# Reading a Nanobody Interface on Adenylosuccinate Synthetase

How does a binder grip a surface where greasy and charged groups sit side by side? This site on chloroplastic adenylosuccinate synthetase from Pentapetalae mixes hydrophobic side chains, glutamates and exposed strand backbone, flanked by loops and a helix bearing both kinds of charge. Covering the nonpolar parts can pay, but polar groups stripped of water need new partners.

The target sequence: MLDIDFGTYPFVTSSSPSAGGICTGLGIAPRVLGDLVGVVKAYTTRVGSGPFPTENLGKEGDLLRLQGQEFGTTTGRPRRCGWLDIVALKYCCQINGFSSLNLTKLDVLSDFPAIQLGVAYKTSDGTPIKSFPGDLRLLEQVKVEYEVLPGWNSDISNVRSYSELPKAARQYVERIEELVGVPIHYIGVRPGRDALIYK

The starting binder, a 121-residue nanobody: QVQLQESGGGLVQPGGSLRLSCAASGRSISDYNSSWFRQAPGKEREFVAVANARNGRTFYADSVQGRFTVSRDDAKNTVYLQMNSLKPEDTAVYYCAIHSSRSSGSLELYWGQGTQVTVSA

In silico complex, binder last:
Amino acid sequence: MLDIDFGTYPFVTSSSPSAGGICTGLGIAPRVLGDLVGVVKAYTTRVGSGPFPTENLGKEGDLLRLQGQEFGTTTGRPRRCGWLDIVALKYCCQINGFSSLNLTKLDVLSDFPAIQLGVAYKTSDGTPIKSFPGDLRLLEQVKVEYEVLPGWNSDISNVRSYSELPKAARQYVERIEELVGVPIHYIGVRPGRDALIYK
Amino acid sequence: QVQLQESGGGLVQPGGSLRLSCAASGRSISDYNSSWFRQAPGKEREFVAVANARNGRTFYADSVQGRFTVSRDDAKNTVYLQMNSLKPEDTAVYYCAIHSSRSSGSLELYWGQGTQVTVSA
């Protein structure tokens, strides 16, 4: 059973030992000209226990799971789902040395009227957290500050060029680039290698 | 208790302007992202505009970009939507919403009751 579907390179999942596995669910594409490419979903998932600051236990998390088919392929167990955690993604890019990102499963977001990004962490009393917490107990207690962006409410699974994506979808991709500081070169809009958009 | 009260709707001719207000109580809007949605008869509720609290960034639906302006007055705990160059297709009930987050991952989302905007010749 083949469940990996990427353009030129095979998908690999990075298992980082840092911060209790906060980088779980990131993949690494093979290097091109010495560059290291991260593979990330357009939203955040986690398997197993551990801190998940942007975890959504409500209806939006349920919809992410359903639309993204976020269940274990062998066990059938539901994965934890939430909005994309920019703070964690930026940290993971820094510790892994990613020079660019491939953003996958953007189509999973197509039915949300509004979409969010987790852009900062704060303490319970509202004080900004200036550096990524290395302490798992602190990470479990952070509050996430969200930025709200418009949804696109349209099927993008057949889009094959970046300029043809809805404006709201392009805004989402470009905002991630701006916040993380790492370019996004490929965008997945459905399962399958032929469903990648080059940016 | 969180309450959002919209006002300023009404009947207006095409090309006209309206300013909607959303007065919040029970929460300070300075801690929340503030948004407007609308729902026309027989259609699903759609995003109109958002004012994000952290950095002041605003986003608009394509259908209203350049015509509508969202703003907020934290001292008055009020969110505004200035609607210019109104078209018949802008006819809808307009809803104010505020968004927050929790460590449990559940998004708090509070809605107002809505205010009717009708654009007709």

Residues are numbered sequentially along each chain, without an antibody numbering scheme. All structures and binding effects here come from computation, and none is an experimental result. Each design is built on, and compared with, the best design so far.

## Design 1: N33R

Problem: What happens when N33R puts a long cation in CDR1?

Solution: The mutation is predicted to weaken binding. Binder N33 hydrogen-bonds to the backbone of target Y146 and rests against V148. Arginine yields no reliable pose, perhaps because it is too long for that close approach.

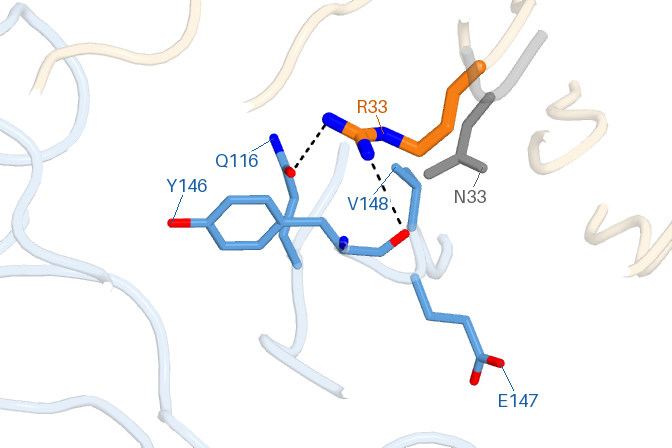
N33R beside target Y146 and V148, with the old side chain gray, the new one orange and the target's residues blue. In every panel, a dashed line is a polar contact in that particular model; the description keeps to bonds found in a majority of the models.

## Design 2: N52V

Problem: Can valine replace asparagine in CDR2, as N52V?

Solution: Predicted affinity is lower. Binder N52 lies against target E147 and hydrogen-bonds to the backbone of V148. Valine's side chain cannot form that bond, which may be why the complex becomes uncertain.

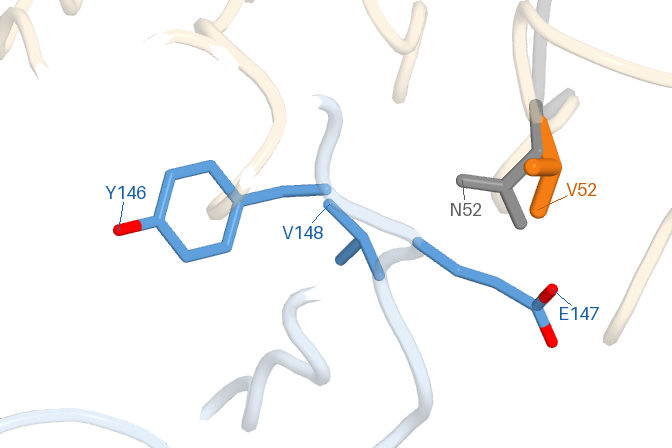
N52V laid onto the earlier pose, near target E147 and V148.

## Design 3: R57F and F59M

Problem: How does CDR2 take the pair R57F and F59M?

Solution: Together they are expected to reduce affinity. Binder R57 forms a salt bridge with target E178, despite lying against the like-charged R175, while binder F59 covers target L149 and P150. No dependable pose emerges, and we cannot apportion the loss.

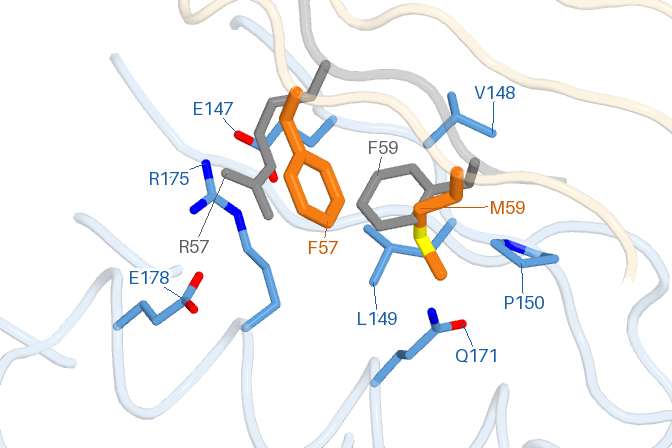
R57F and F59M with target L149, P150, R175 and E178.

## Design 4: R54K

Problem: Does it matter which cation CDR2 carries, as in R54K?

Solution: Predicted affinity is about the same. Binder R54 touches target V119 and forms a salt bridge with E145. Lysine still touches E145, but loses the bridge and nears the positive K122. Elsewhere, binder Q65 gains a hydrogen bond to target K167, and binder S101 leaves target V144 and Y146. The bridge seems dispensable, and the starting design stays.

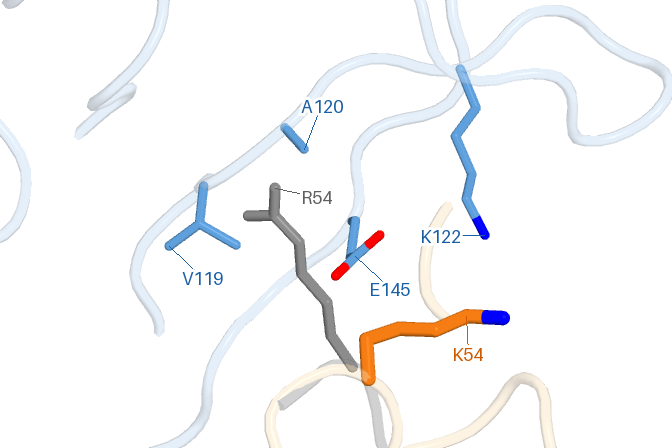
R54K among target V119, K122 and E145.

## Design 5: R57M and H99F

Problem: What follows from pairing R57M in CDR2 with H99F in CDR3?

Solution: The pair is predicted to diminish binding. Methionine cannot keep the binder's salt bridge to target E178, and phenylalanine replaces a polar ring that rests on target V148. Either could matter, and the variant has no trustworthy pose.

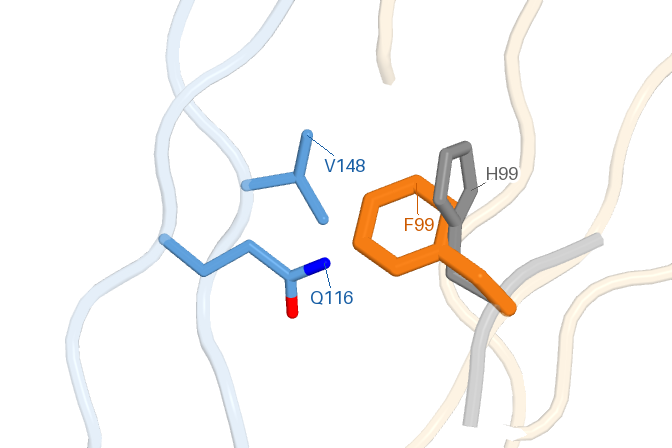
H99F laid onto the earlier pose, near target Q116 and V148.

## Design 6: V50F

Problem: What does a larger hydrophobe, V50F, do in CDR2?

Solution: Affinity is expected to fall. Binder V50 nestles against target V148, a natural nonpolar pairing. Phenylalanine leaves the pose unresolved, suggesting there is little room for a ring.

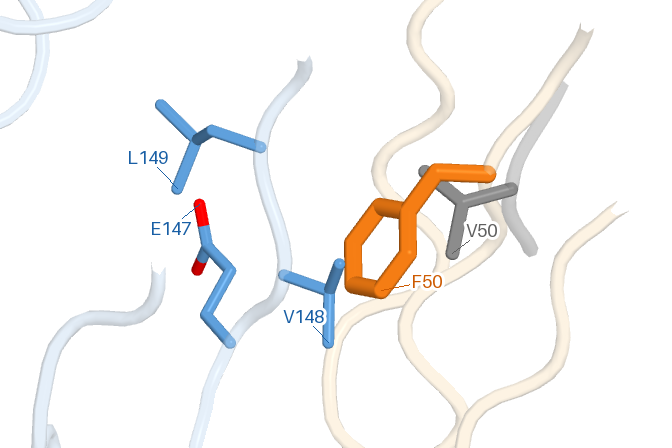
V50F laid onto the earlier pose, beside target E147, V148 and L149.

## Design 7: V50T

Problem: And if V50T keeps the size but adds polarity?

Solution: This mutation is predicted to weaken binding, again without a credible pose. Threonine would present a hydroxyl to greasy target V148. Taken with V50F, this suggests the position needs something both compact and nonpolar.

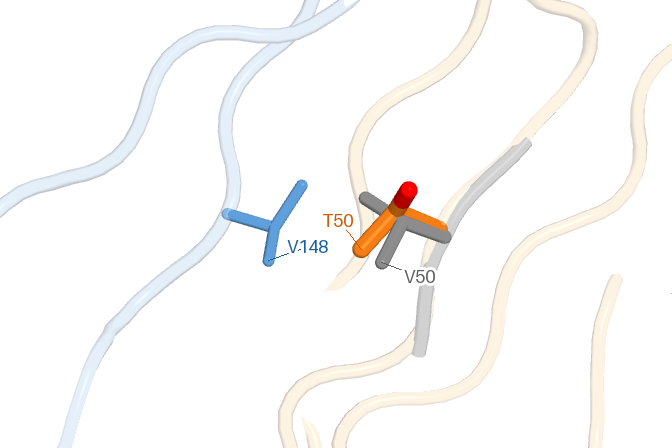
V50T laid onto the earlier pose, facing target V148.

## Design 8: G105R

Problem: What comes of adding a side chain to CDR3 with G105R?

Solution: It is predicted to boost binding. Binder G105 only grazes the target loop from T54 to L57, whereas arginine lies against L57. Its long hydrocarbon stem may supply the benefit, since no salt bridge appears. We carry R105 forward.

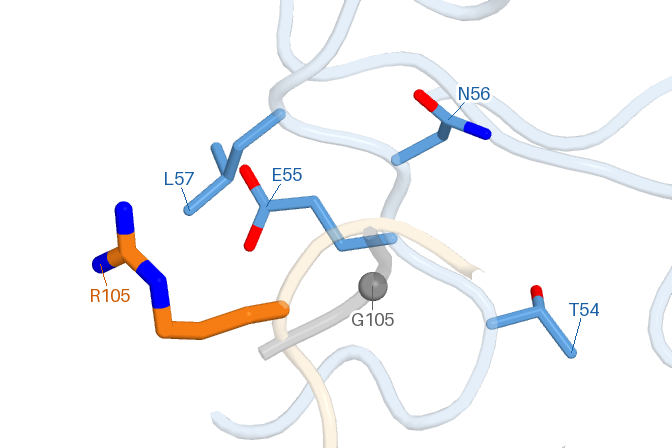
G105R beside target T54, E55, N56 and L57.

## Design 9: R54F

Problem: How does R54F, trading charge for a ring, fare?

Solution: Predicted affinity is higher. The binder gives up its salt bridge to target E145, but F54 spreads across V119, A120 and E145, while binder F37 loses touch with target A114. Nonpolar coverage appears to be worth more here than charge, consistent with R54K. F54 is kept.

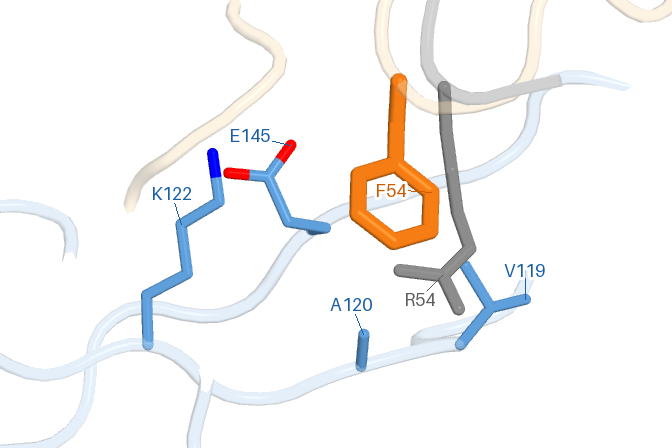
R54F against target V119, A120 and E145.

## Design 10: H99I

Problem: Can CDR3 take an aliphatic residue through H99I?

Solution: The mutation is expected to reduce affinity sharply. Binder H99 rests on target V148, which might seem to invite isoleucine, yet no convincing pose results. Histidine's flat shape or polarity may matter, though this contact does not reveal which.

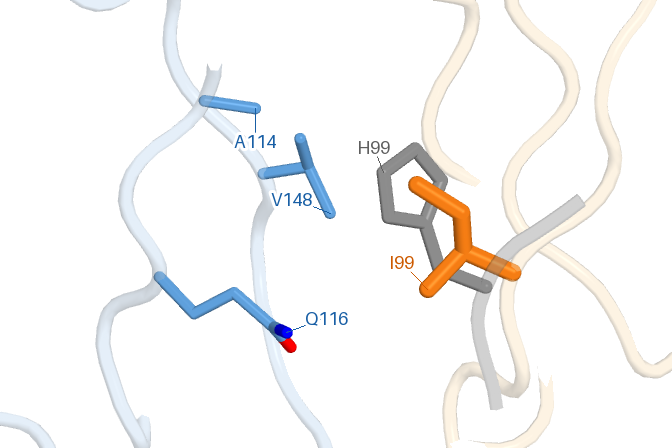
H99I near target A114, Q116 and V148.

## Design 11: F59M

Problem: What does F59M do on its own?

Solution: It is predicted to diminish binding. Binder F59 now covers target E147, L149 and P150. Methionine keeps L149 and P150 but exchanges E147 for Q171. Binder F37 regains target A114 and binder R57 pairs with target E147, without making up the difference. A rigid, flat ring probably suits this surface better than a flexible chain.

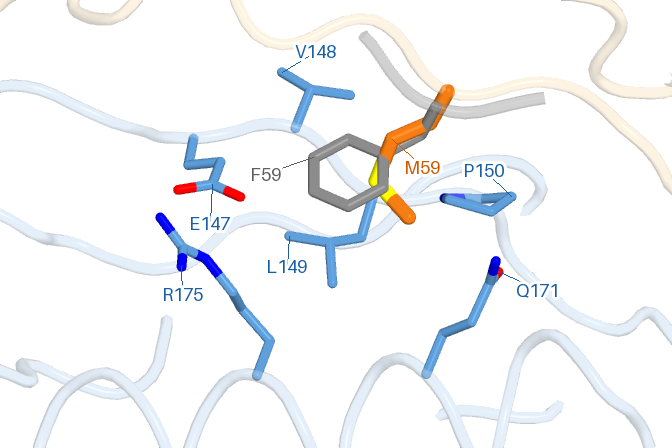
F59M with target E147, L149, P150 and Q171.

## Design 12: N55E

Problem: What is the effect of an acid in CDR2, through N55E?

Solution: N55E is predicted to strengthen binding. The binder exchanges a hydrogen bond to target E147 for a salt bridge with R175, plausibly easing the repulsion between R175 and binder R57. Meanwhile, binder F54 trades target A120 for L179, and R57 settles against target E147. The best design so far now includes E55.

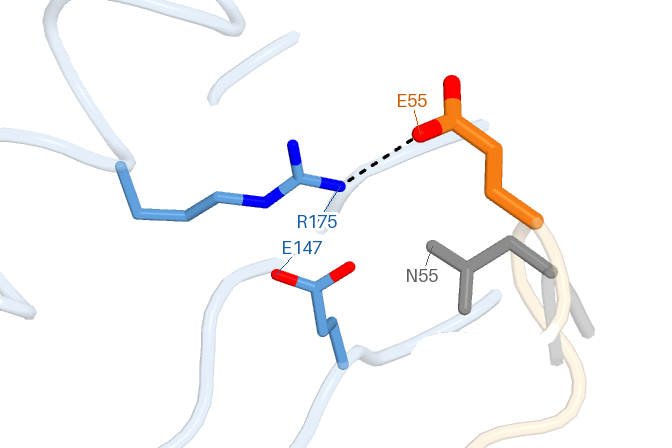
N55E with target E147 and R175.

## Design 13: S106I

Problem: How does extra bulk in CDR3, from S106I, play out?

Solution: Predicted affinity hardly moves. Binder S106 skims target L57 and G58, and isoleucine merely brushes L57, so it probably buries little. Binder D62 also loses its packing against target K167. Serine stays.

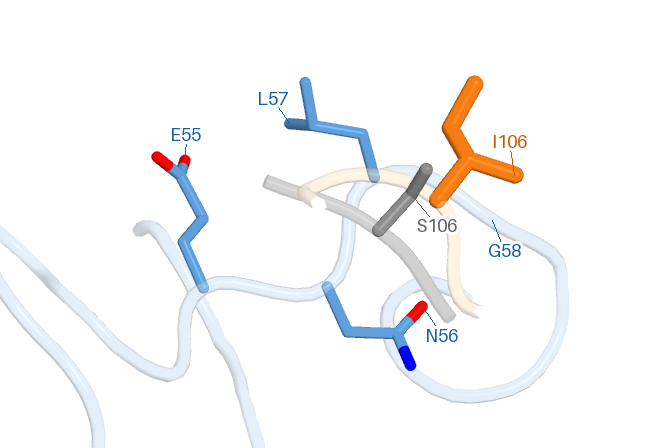
S106I beside target L57 and G58.

## Design 14: S104G

Problem: What if S104G removes a CDR3 side chain?

Solution: Binding is predicted to be essentially unchanged. Binder S104 has no lasting contact, and glycine makes only glancing ones with target P53, E55 and L57. There seems little to lose or gain, and the mutation is not adopted.

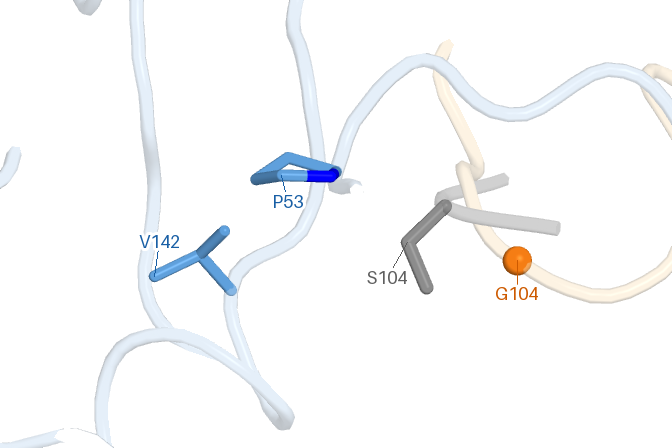
S104G with target P53 and V142.

## Design 15: N52F

Problem: How does CDR2 respond to the aromatic mutation N52F?

Solution: Predicted affinity is much lower, and the pose is uncertain. Like valine, phenylalanine cannot reproduce binder N52's hydrogen bond to the backbone of target V148. It may also crowd target E147.

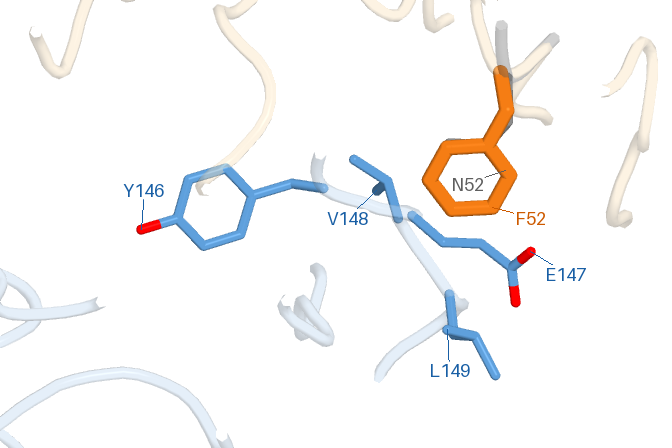
N52F laid onto the earlier pose, near target E147 and V148.

## Design 16: R57Y and R105V

Problem: What happens when R57Y and R105V replace two arginines?

Solution: The pair is predicted to weaken binding greatly. Binder Y57 hydrogen-bonds to target R175 but lacks the salt bridge to E178. Binder R105 had both packing and a backbone hydrogen bond with target L57, while valine holds no lasting contact. The whole pose moves, and neither mutation can be singled out.

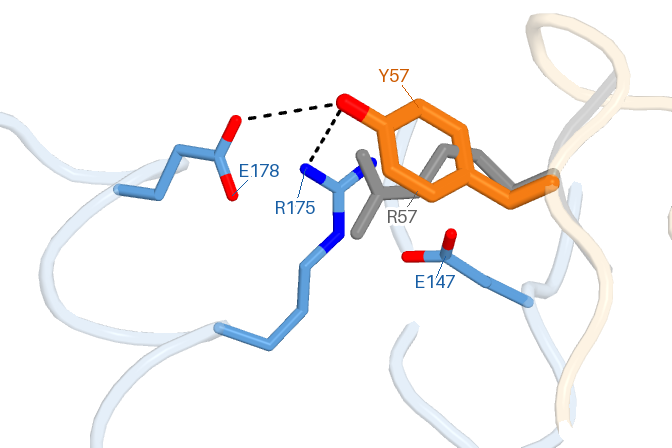
R57Y with target E147, R175 and E178.

## Design 17: L107M

Problem: Does the flexibility of L107M matter in CDR3?

Solution: Affinity is expected to stay about level. Binder L107 leans on target Y146, and methionine touches Q116 as well. Either hydrophobe appears adequate, so leucine remains.

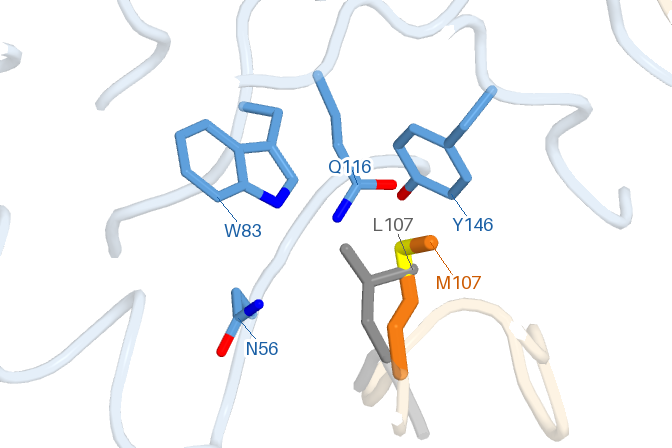
L107M beside target Q116 and Y146.

## Design 18: E55S and S106G

Problem: What results from shrinking two side chains with E55S and S106G?

Solution: Together they are expected to enhance affinity. Binder S55 gives up the salt bridge to target R175 and restores the hydrogen bond to E147, while binder G106 just skirts target N56 and G58. Binder F54 returns from target L179 to A120, and binder R57 leaves target E147. Glycine may let CDR3 settle differently, but neither mutation is tested alone. Both are kept.

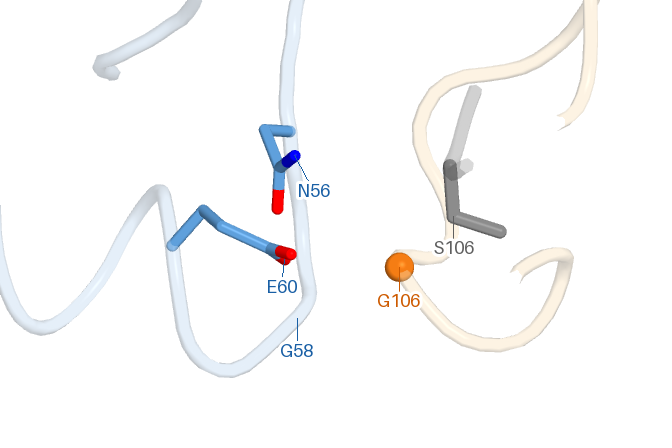
S106G with the old binder laid onto the new pose, near target N56, G58 and E60.

## What this target wants from a binder

Design 18 is the best overall, carrying R54F, N55S, G105R and S106G relative to the start. Its modelled interface is confident, and its predicted affinity is much higher than the starting design's.

The final sequence: QVQLQESGGGLVQPGGSLRLSCAASGRSISDYNSSWFRQAPGKEREFVAVANAFSGRTFYADSVQGRFTVSRDDAKNTVYLQMNSLKPEDTAVYYCAIHSSRSSRGLELYWGQGTQVTVSA

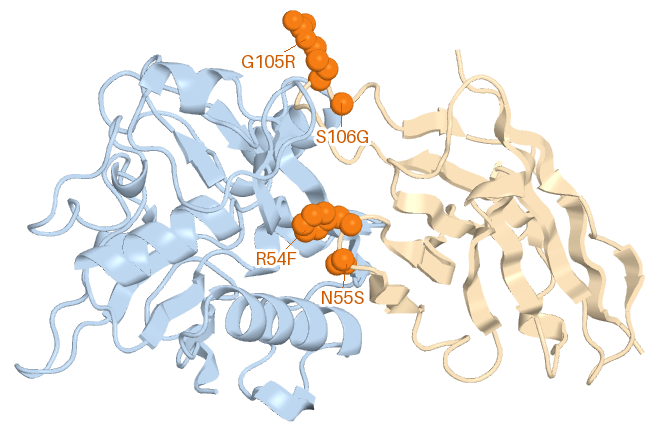
The final complex, with the target pale blue, the binder pale orange and side chains that differ from the start shown as orange spheres.

At the core, the predictions favor a close fit to the target strand around V148. Binder N33 and N52 supply short amides that hydrogen-bond to its backbone, V50 supplies a compact hydrophobe, and H99 is best left as histidine.

Around that core, they favor aromatic rings: binder F54 over target V119 and A120, and binder F59 over target L149 and P150. Binder position 55 suits a polar side chain able to reach target E147 or R175. Framework F37 and F47 rest on target P113 and P150, and binder D62 pairs with target K167, though none of these is varied. Binder R57, bridging to target E178, is worth keeping, although it is only ever replaced alongside another mutation.

In CDR3, the predictions favor arginine at 105, with glycine at 106 when serine occupies 55. In the final model, the backbones of binder S104 and R105 hydrogen-bond to those of target L57 and G58. Added bulk at 106 and methionine at 107 bring no predicted gain.

What the predictions disfavor is disturbing the core: a long cation at binder position 33, bulk or polarity at 50, hydrophobes at 52, isoleucine at 99, or a flexible chain in place of the ring at 59.